Fitting a helical minibinder to ribosomal protein L21

A phenylalanine sits on a beta strand of the 50S ribosomal protein L21 from Thermodesulfobium, in a surface of valines, leucines and charged side chains. Both helices of a 64-residue minibinder meet this aromatic ring, and that binder is our starting design. All the structures and outcomes here are computed, so they are predictions of binding and not measurements.

The target sequence: MVYVLKIRGKEFLAAPGDKIKVPFIEGLSVGEKFVVENALVFDEEPEIRTSNVETLVEGSGKERTVIAFKYRPKKGYRNKKGNRQKFTLLRVSKI

The starting binder: HDELRRRYRRALRRFIKEYLMDPIEAFMEALEKGDEEAVRRILEELKEIFKEIVKEARREVAGQ

In silico complex, binder last:
Amino acid sequence: MVYVLKIRGKEFLAAPGDKIKVPFIEGLSVGEKFVVENALVFDEEPEIRTSNVETLVEGSGKERTVIAFKYRPKKGYRNKKGNRQKFTLLRVSKI
Amino acid sequence: HDELRRRYRRALRRFIKEYLMDPIEAFMEALEKGDEEAVRRILEELKEIFKEIVKEARREVAGQ
Repeated sequence: MVYVLKIRGKEFLAAPGDKIKVPFIEGLSVGEKFVVENALVFDEEPEIRTSNVETLVEGSGKERTVIAFKYRPKKGYRNKKGNRQKFTLLRVSKI
Repeated sequence: HDELRRRYRRALRRFIKEYLMDPIEAFMEALEKGDEEAVRRILEELKEIFKEIVKEARREVAGQ
């Protein structure tokens, strides 16, 4: 079974029990439930349906600095000012 | 058996990412707009392609 979850404008592939990093979601505490509405569920029988998928907030943090190798202009500057992307960790429910 | 299940799931994820992400994005957009006709149409398209993906993923695992 595979889910496609749309969270903060991005799509994430996940299986039941997976942990995913998503763009930071304010106002969530560790242990809080976060429900993703209208997820696509790909069943191996095979079937596709929509469902609400429950997740559990497991934490948050900042990513390491990302080097933009496709950056324009030609200068190729890295963003070294500590502008690291914040993320939320969600555990996808097995149910 | 656990190894086969893991390989199968990996193949499914790869095929969904390769073949379905554009229609999936269109489906999610139609849902947000409340375009029920597009939702129904795109869902049927996803089902057709996913049936083929399942067959191909099964072949890939069985052929190894």

The ring belongs to target Phe42. The binder's first helix lies across it and across target Val2, Val4 and Leu40, while the second helix covers the target stretch from Phe42 to Ile48, including a loop that carries Glu44 and Pro46. Each variant is made from the best design so far, called the baseline, and compared with it. Substitutions always refer to the binder.

The first variant is Ile16Tyr/Glu25His, both in the first helix. Ile16 rests against target Val2 and Phe42, and Glu25 sits near the like charge of target Glu11. Computed binding goes down. The complex is too uncertain to assign contacts to either new residue. A tyrosine may be too bulky for the space, but this pair cannot separate its effect from that of the histidine.

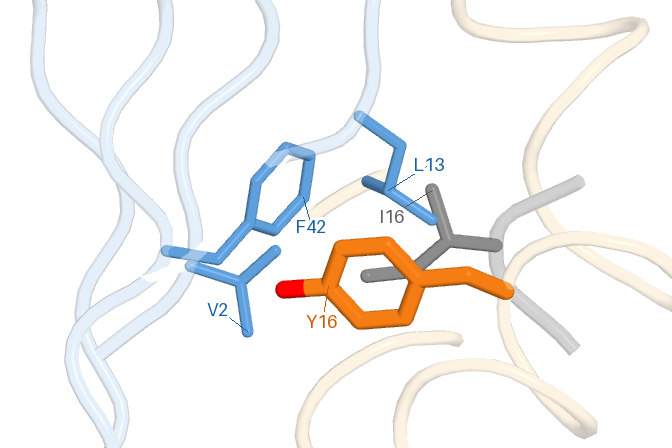
Ile16Tyr beside target Val2, Leu13 and Phe42, with the old side chain in gray, the new one in orange and target residues in blue. Dashes in these pictures mark polar contacts in a single prediction; the description keeps to bonds found in a majority of the models.

Ile16Val takes a single methyl group from the same side chain, the one that meets target Val2 and Phe42. This is predicted to diminish binding, and the starting design remains the baseline. Again there is no reliable pose to inspect, though a plausible reading is that valine leaves a hydrophobic space underfilled.

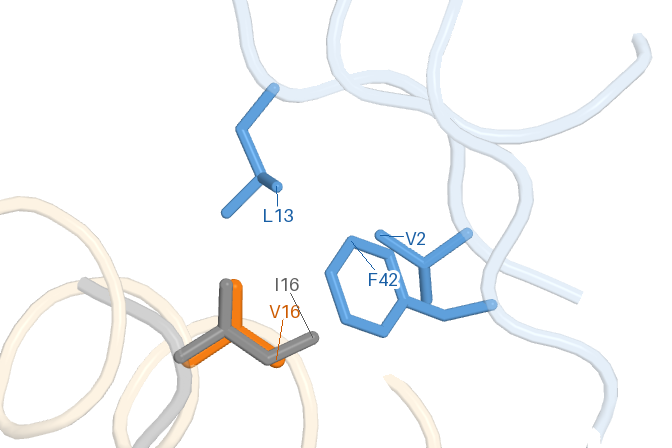
Ile16Val with target Val2, Leu13 and Phe42.

Arg9Ile/Arg13Thr replaces two arginines a turn apart on the first helix. Arg9 lies against target Ala15, while Arg13 touches target Val2 and Ala14 and forms a salt bridge with Asp18. Computed binding goes up, and the variant becomes the baseline. Ile9 grazes target Met1, Val2, Ala15 and Glu44, and Thr13 settles against the target's Leu13. The salt bridge is gone, so shorter, uncharged side chains may suit this largely nonpolar patch well enough to offset it. Neither substitution can take the credit alone.

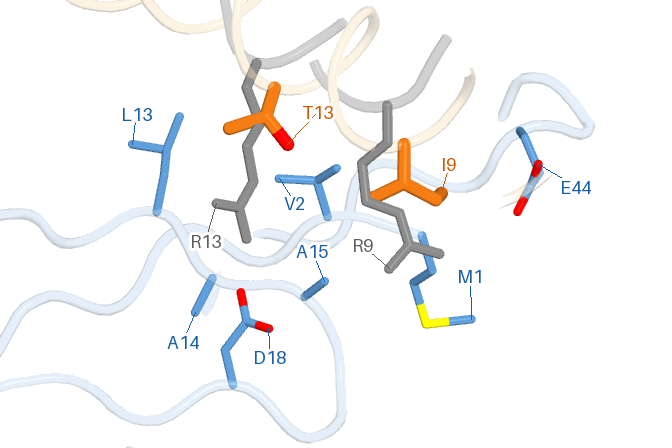
Arg9Ile/Arg13Thr among target Met1, Val2, Leu13, Ala14, Ala15, Asp18 and Glu44.

Further along the first helix, Met28Phe changes a residue that, in this baseline, leans only on target Val4. The substitution is predicted to boost binding and is carried forward. Phe28 keeps target Val4 and also reaches Lys6, Glu11 and Leu40. A broad, rigid ring probably covers these strands better than a flexible methionine, using the carbon stems of the charged residues as well as the hydrophobic ones. The gain comes even though binder Leu43 and Lys47 ease away from target Ile48.

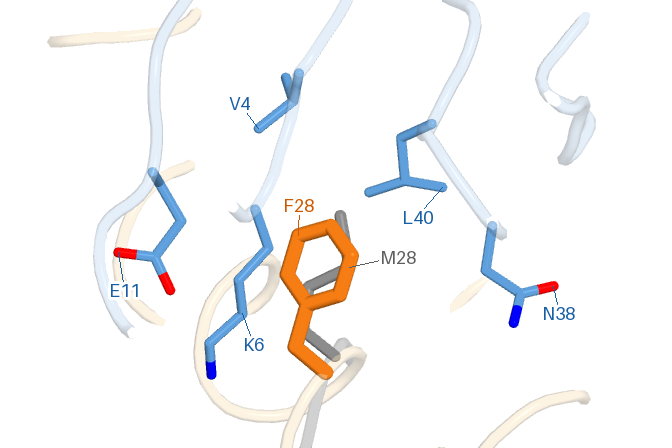
Met28Phe with target Val4, Lys6, Glu11, Asn38 and Leu40.

Leu12Val/Lys47Ala shortens one side chain on each helix. Leu12 contacts target Val2 and Glu44, and the binder's Lys47 now makes a salt bridge with the target's Glu47. Computed binding is about the same, so the baseline stays. Val12 only brushes target Val2 and Ala47 only brushes Ile48, while binder Val54 gains contact with target Pro46. Either the lost interactions are worth little, or the new packing makes up for them.

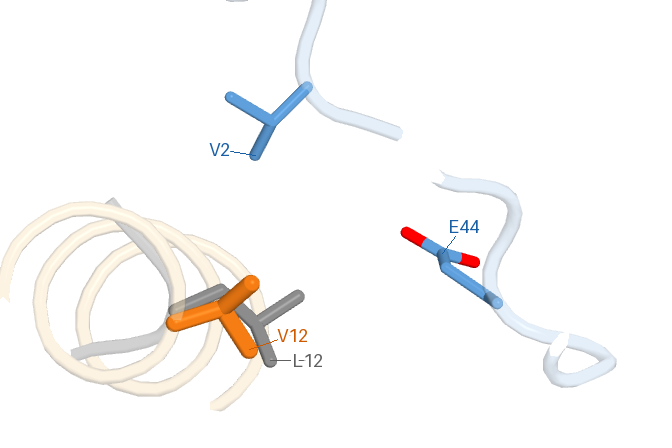
Leu12Val with target Val2 and Glu44.

Arg5Gln/Tyr8Asn alters two neighbors of target Glu44 near the start of the first helix. Arg5 pairs with its charge, and Tyr8 lies against it. Here computed binding goes down. Gln5 has no lasting contact with the target and Asn8 hardly reaches Glu44. Among other shifts, binder Met21 loses target Leu13 and binder Lys51 loses target Pro46. A looser hold on the loop is a likely cause, though either substitution could be responsible.

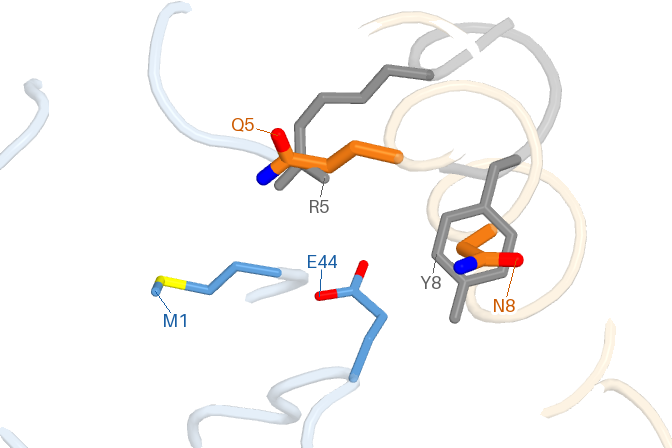
Arg5Gln/Tyr8Asn with target Met1 and Glu44.

On the second helix, Phe50Leu replaces a ring that spans target Phe42, Asp43, Pro46 and Ile48. The change is predicted to diminish binding. Leu50 still meets target Phe42, Pro46 and Ile48 but no longer Asp43, and binder Leu12 comes off target Glu44. Since leucine is also hydrophobic, the size and flat shape of the ring appear to matter.

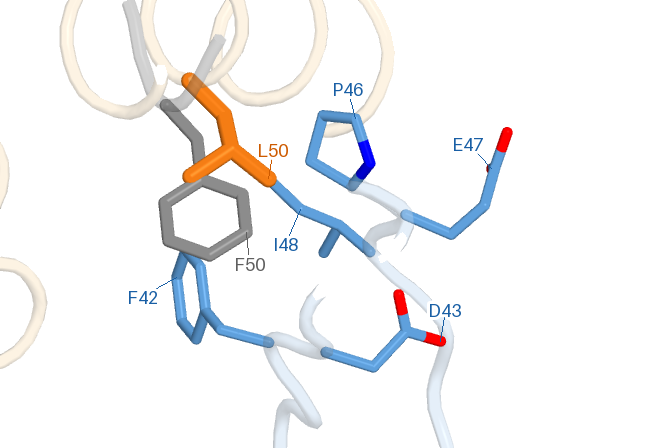
Phe50Leu with target Phe42, Asp43, Pro46, Glu47 and Ile48.

Tyr8Lys/Leu20Glu puts two charges on the first helix, where Tyr8 touches target Glu44 and Leu20 touches target Phe42. Computed binding goes down sharply. Lys8 makes only glancing contact with Glu44 despite their opposite charges, and Glu20 finds no stable partner. Binder Ile16 also loses target Val2, and binder Met21 loses target Leu13. A carboxylate is costly to bury against an aromatic ring, which makes Leu20Glu the natural suspect, but it is not tested alone.

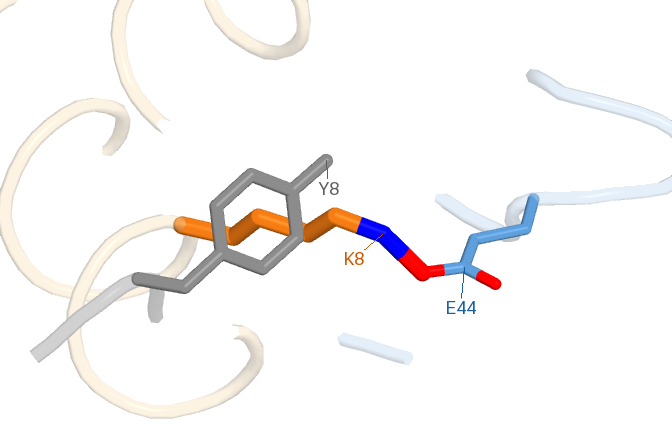
Tyr8Lys beside target Glu44, with the old binder laid onto the new pose.

Leu43Thr/Lys51Arg falls on the second helix, where Leu43 skims target Leu40 and Ile48 and Lys51 rests on target Pro46. Predicted binding hardly moves, and neither substitution is kept. Thr43 still skims Ile48, Arg51 still rests on Pro46, and binder Lys47 regains target Ile48. Arginine presumably offers the proline much the same carbon stem as lysine.

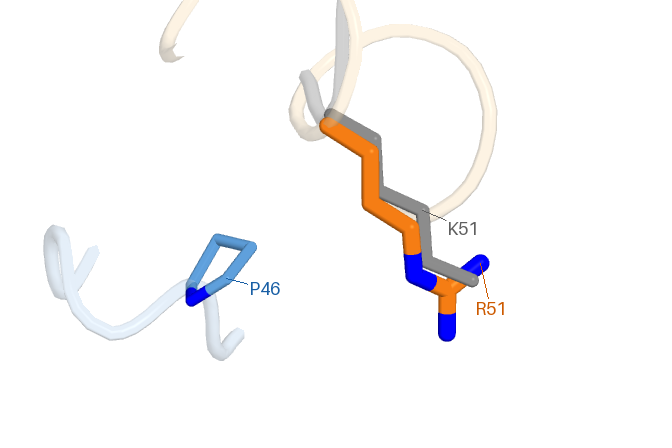
Lys51Arg with target Pro46.

Ile16Tyr now appears on its own, in a baseline where Ile16 nestles among target Val2, Leu13 and Phe42. It is predicted to diminish binding greatly. Tyr16 trades that packing for a hydrogen bond to target Glu11. Binder Leu12 and Met21 lose contacts too, although the second helix gains some. Together with the valine result, this suggests a hydrophobic space that fits isoleucine closely, and one whose packing a hydrogen bond does not replace.

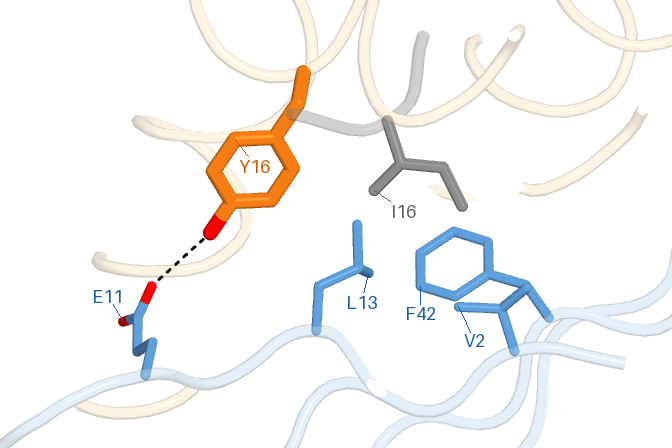
Ile16Tyr with target Val2, Glu11, Leu13 and Phe42.

Leu43Met gives a longer reach to the second-helix residue that lightly touches target Leu40 and Ile48. Computed binding stays about level, and the baseline is retained. Met43 makes fuller contact with target Ile48, as does binder Lys47, and binder Val54 meets target Pro46. These contacts do not explain why there is no gain.

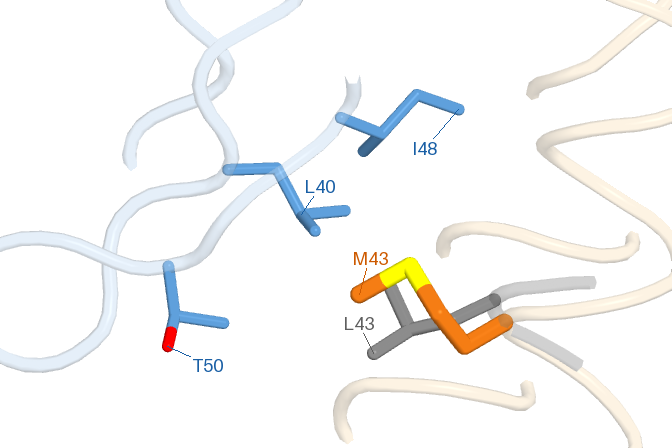
Leu43Met with target Leu40, Ile48 and Thr50.

Back on the first helix, Ile9Thr changes a side chain in faint contact with target Met1, Val2, Ala15 and Glu44. The prediction is essentially unchanged, so Ile9 stays. Thr9 remains loosely in touch with target Met1, Val2 and Ala15. This implies that the earlier gain from Arg9Ile/Arg13Thr does not depend on isoleucine in particular.

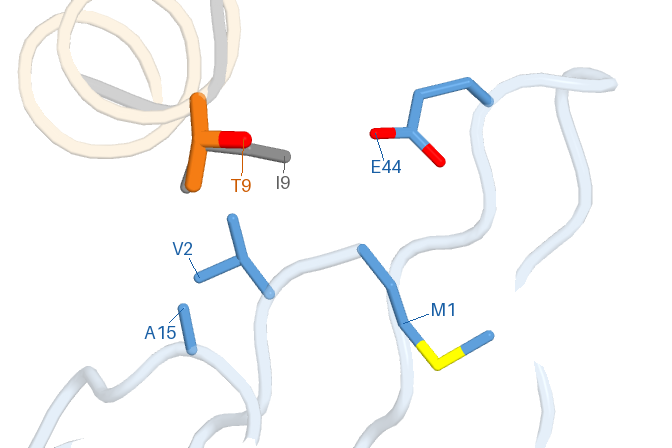
Ile9Thr with target Met1, Val2, Ala15 and Glu44.

Tyr8Pro/Leu31Gln acts near both ends of the first helix, with Tyr8 against target Glu44 and Leu31 against target Asn38. For this pair, computed binding goes down. Gln31 keeps the contact with Asn38, whereas Pro8 has no consistent hold on the target. Proline lacks the backbone hydrogen that a helix uses for bonding, so it may disturb the helix as well as giving up Glu44. A cost from the glutamine cannot be excluded.

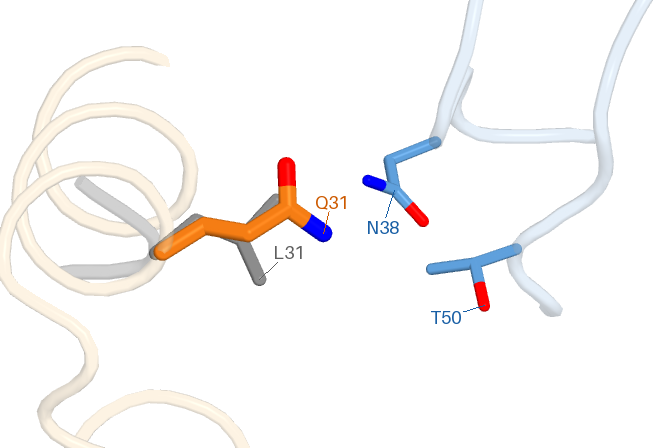
Leu31Gln with target Asn38 and Thr50.

Tyr8Leu exchanges the ring lying on target Glu44 for a branched aliphatic side chain. This is predicted to boost binding, and the variant becomes the baseline. Leu8 holds on to Glu44, and binder Phe50 and Val54 now close against that residue too. Leucine favors helices and is smaller than tyrosine, so it may let both helices gather around the loop while keeping a contact that asparagine, lysine and proline largely lose.

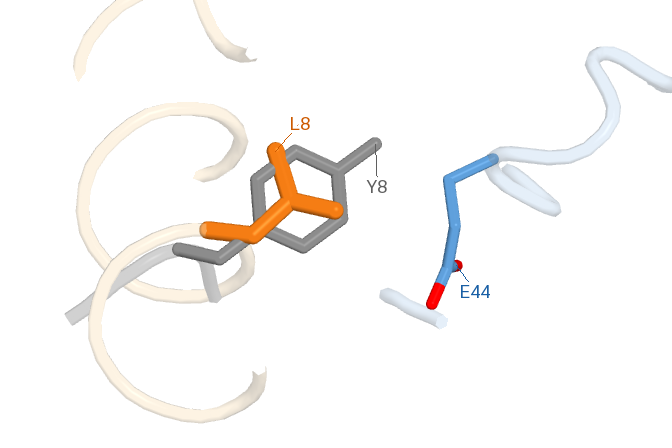
Tyr8Leu with target Glu44.

Phe50Leu is tried in this new setting, where Phe50 covers target Phe42, Asp43, Glu44, Pro46 and Ile48. Once more, computed binding goes down. Leu50 touches target Phe42, Pro46 and Glu47, giving up Asp43, Glu44 and Ile48. Binder Leu43 and Leu46 pick up target Ile48, apparently without compensating. The same outcome in two backgrounds strengthens the case for the aromatic ring.

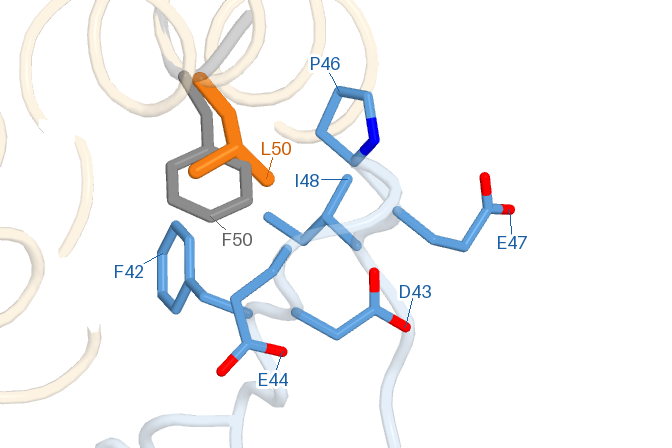
Phe50Leu with target Phe42, Asp43, Glu44, Pro46, Glu47 and Ile48.

Lys17Arg swaps one positive side chain for another where the first helix lies over target Leu13. Computed binding holds about steady, and the lysine is kept. Arg17 meets the same leucine, probably because either long side chain can lay its carbon stem there.

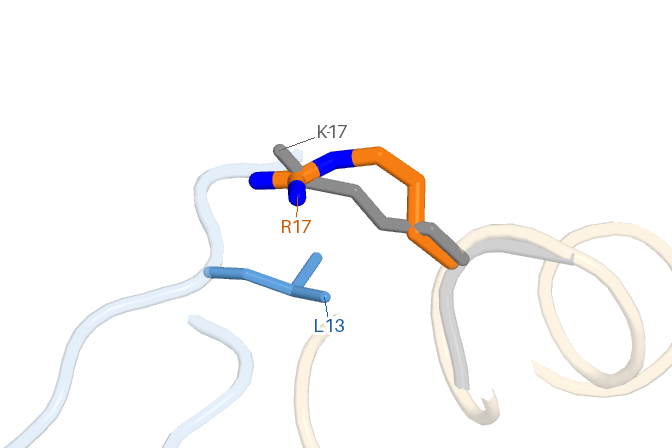
Lys17Arg with target Leu13.

The best design overall carries Tyr8Leu/Arg9Ile/Arg13Thr/Met28Phe. Its computed binding is far better than that of the starting design, and its interface is predicted with confidence.

Its sequence: HDELRRRLIRALTRFIKEYLMDPIEAFFEALEKGDEEAVRRILEELKEIFKEIVKEARREVAGQ

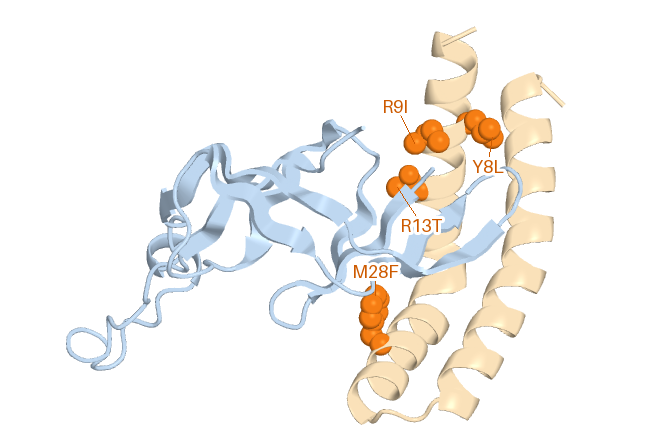
The final complex, with the target in pale blue, the binder in pale orange and the side chains that differ from the start as orange spheres.

For this target, the predictions favor a closely fitted hydrophobic face centered on its Phe42. Binder position 16 does best with isoleucine, which fits among target Val2, Leu13 and Phe42. Phenylalanine is preferred at position 28, over target Val4 and Leu40, and at position 50, from target Phe42 across the loop. Binder Leu20, Ile24 and Phe27 complete this face in the predicted structure, though none is tested alone. Toward the edge, the predictions favor leucine at position 8 against target Glu44, and shorter, uncharged residues over the pair of arginines at 9 and 13. Binder positions 12, 17, 43, 47 and 51 tolerate the substitutions tried without benefiting from them.

The predictions argue against shrinking or enlarging binder Ile16 and against trading the ring of Phe50 for leucine. Less certainly, since the evidence comes from paired substitutions, they also disfavor a negative charge at position 20 and asparagine, lysine or proline at position 8. Across this site, they tend to reward nonpolar side chains of a fitting size more than an individual salt bridge or hydrogen bond.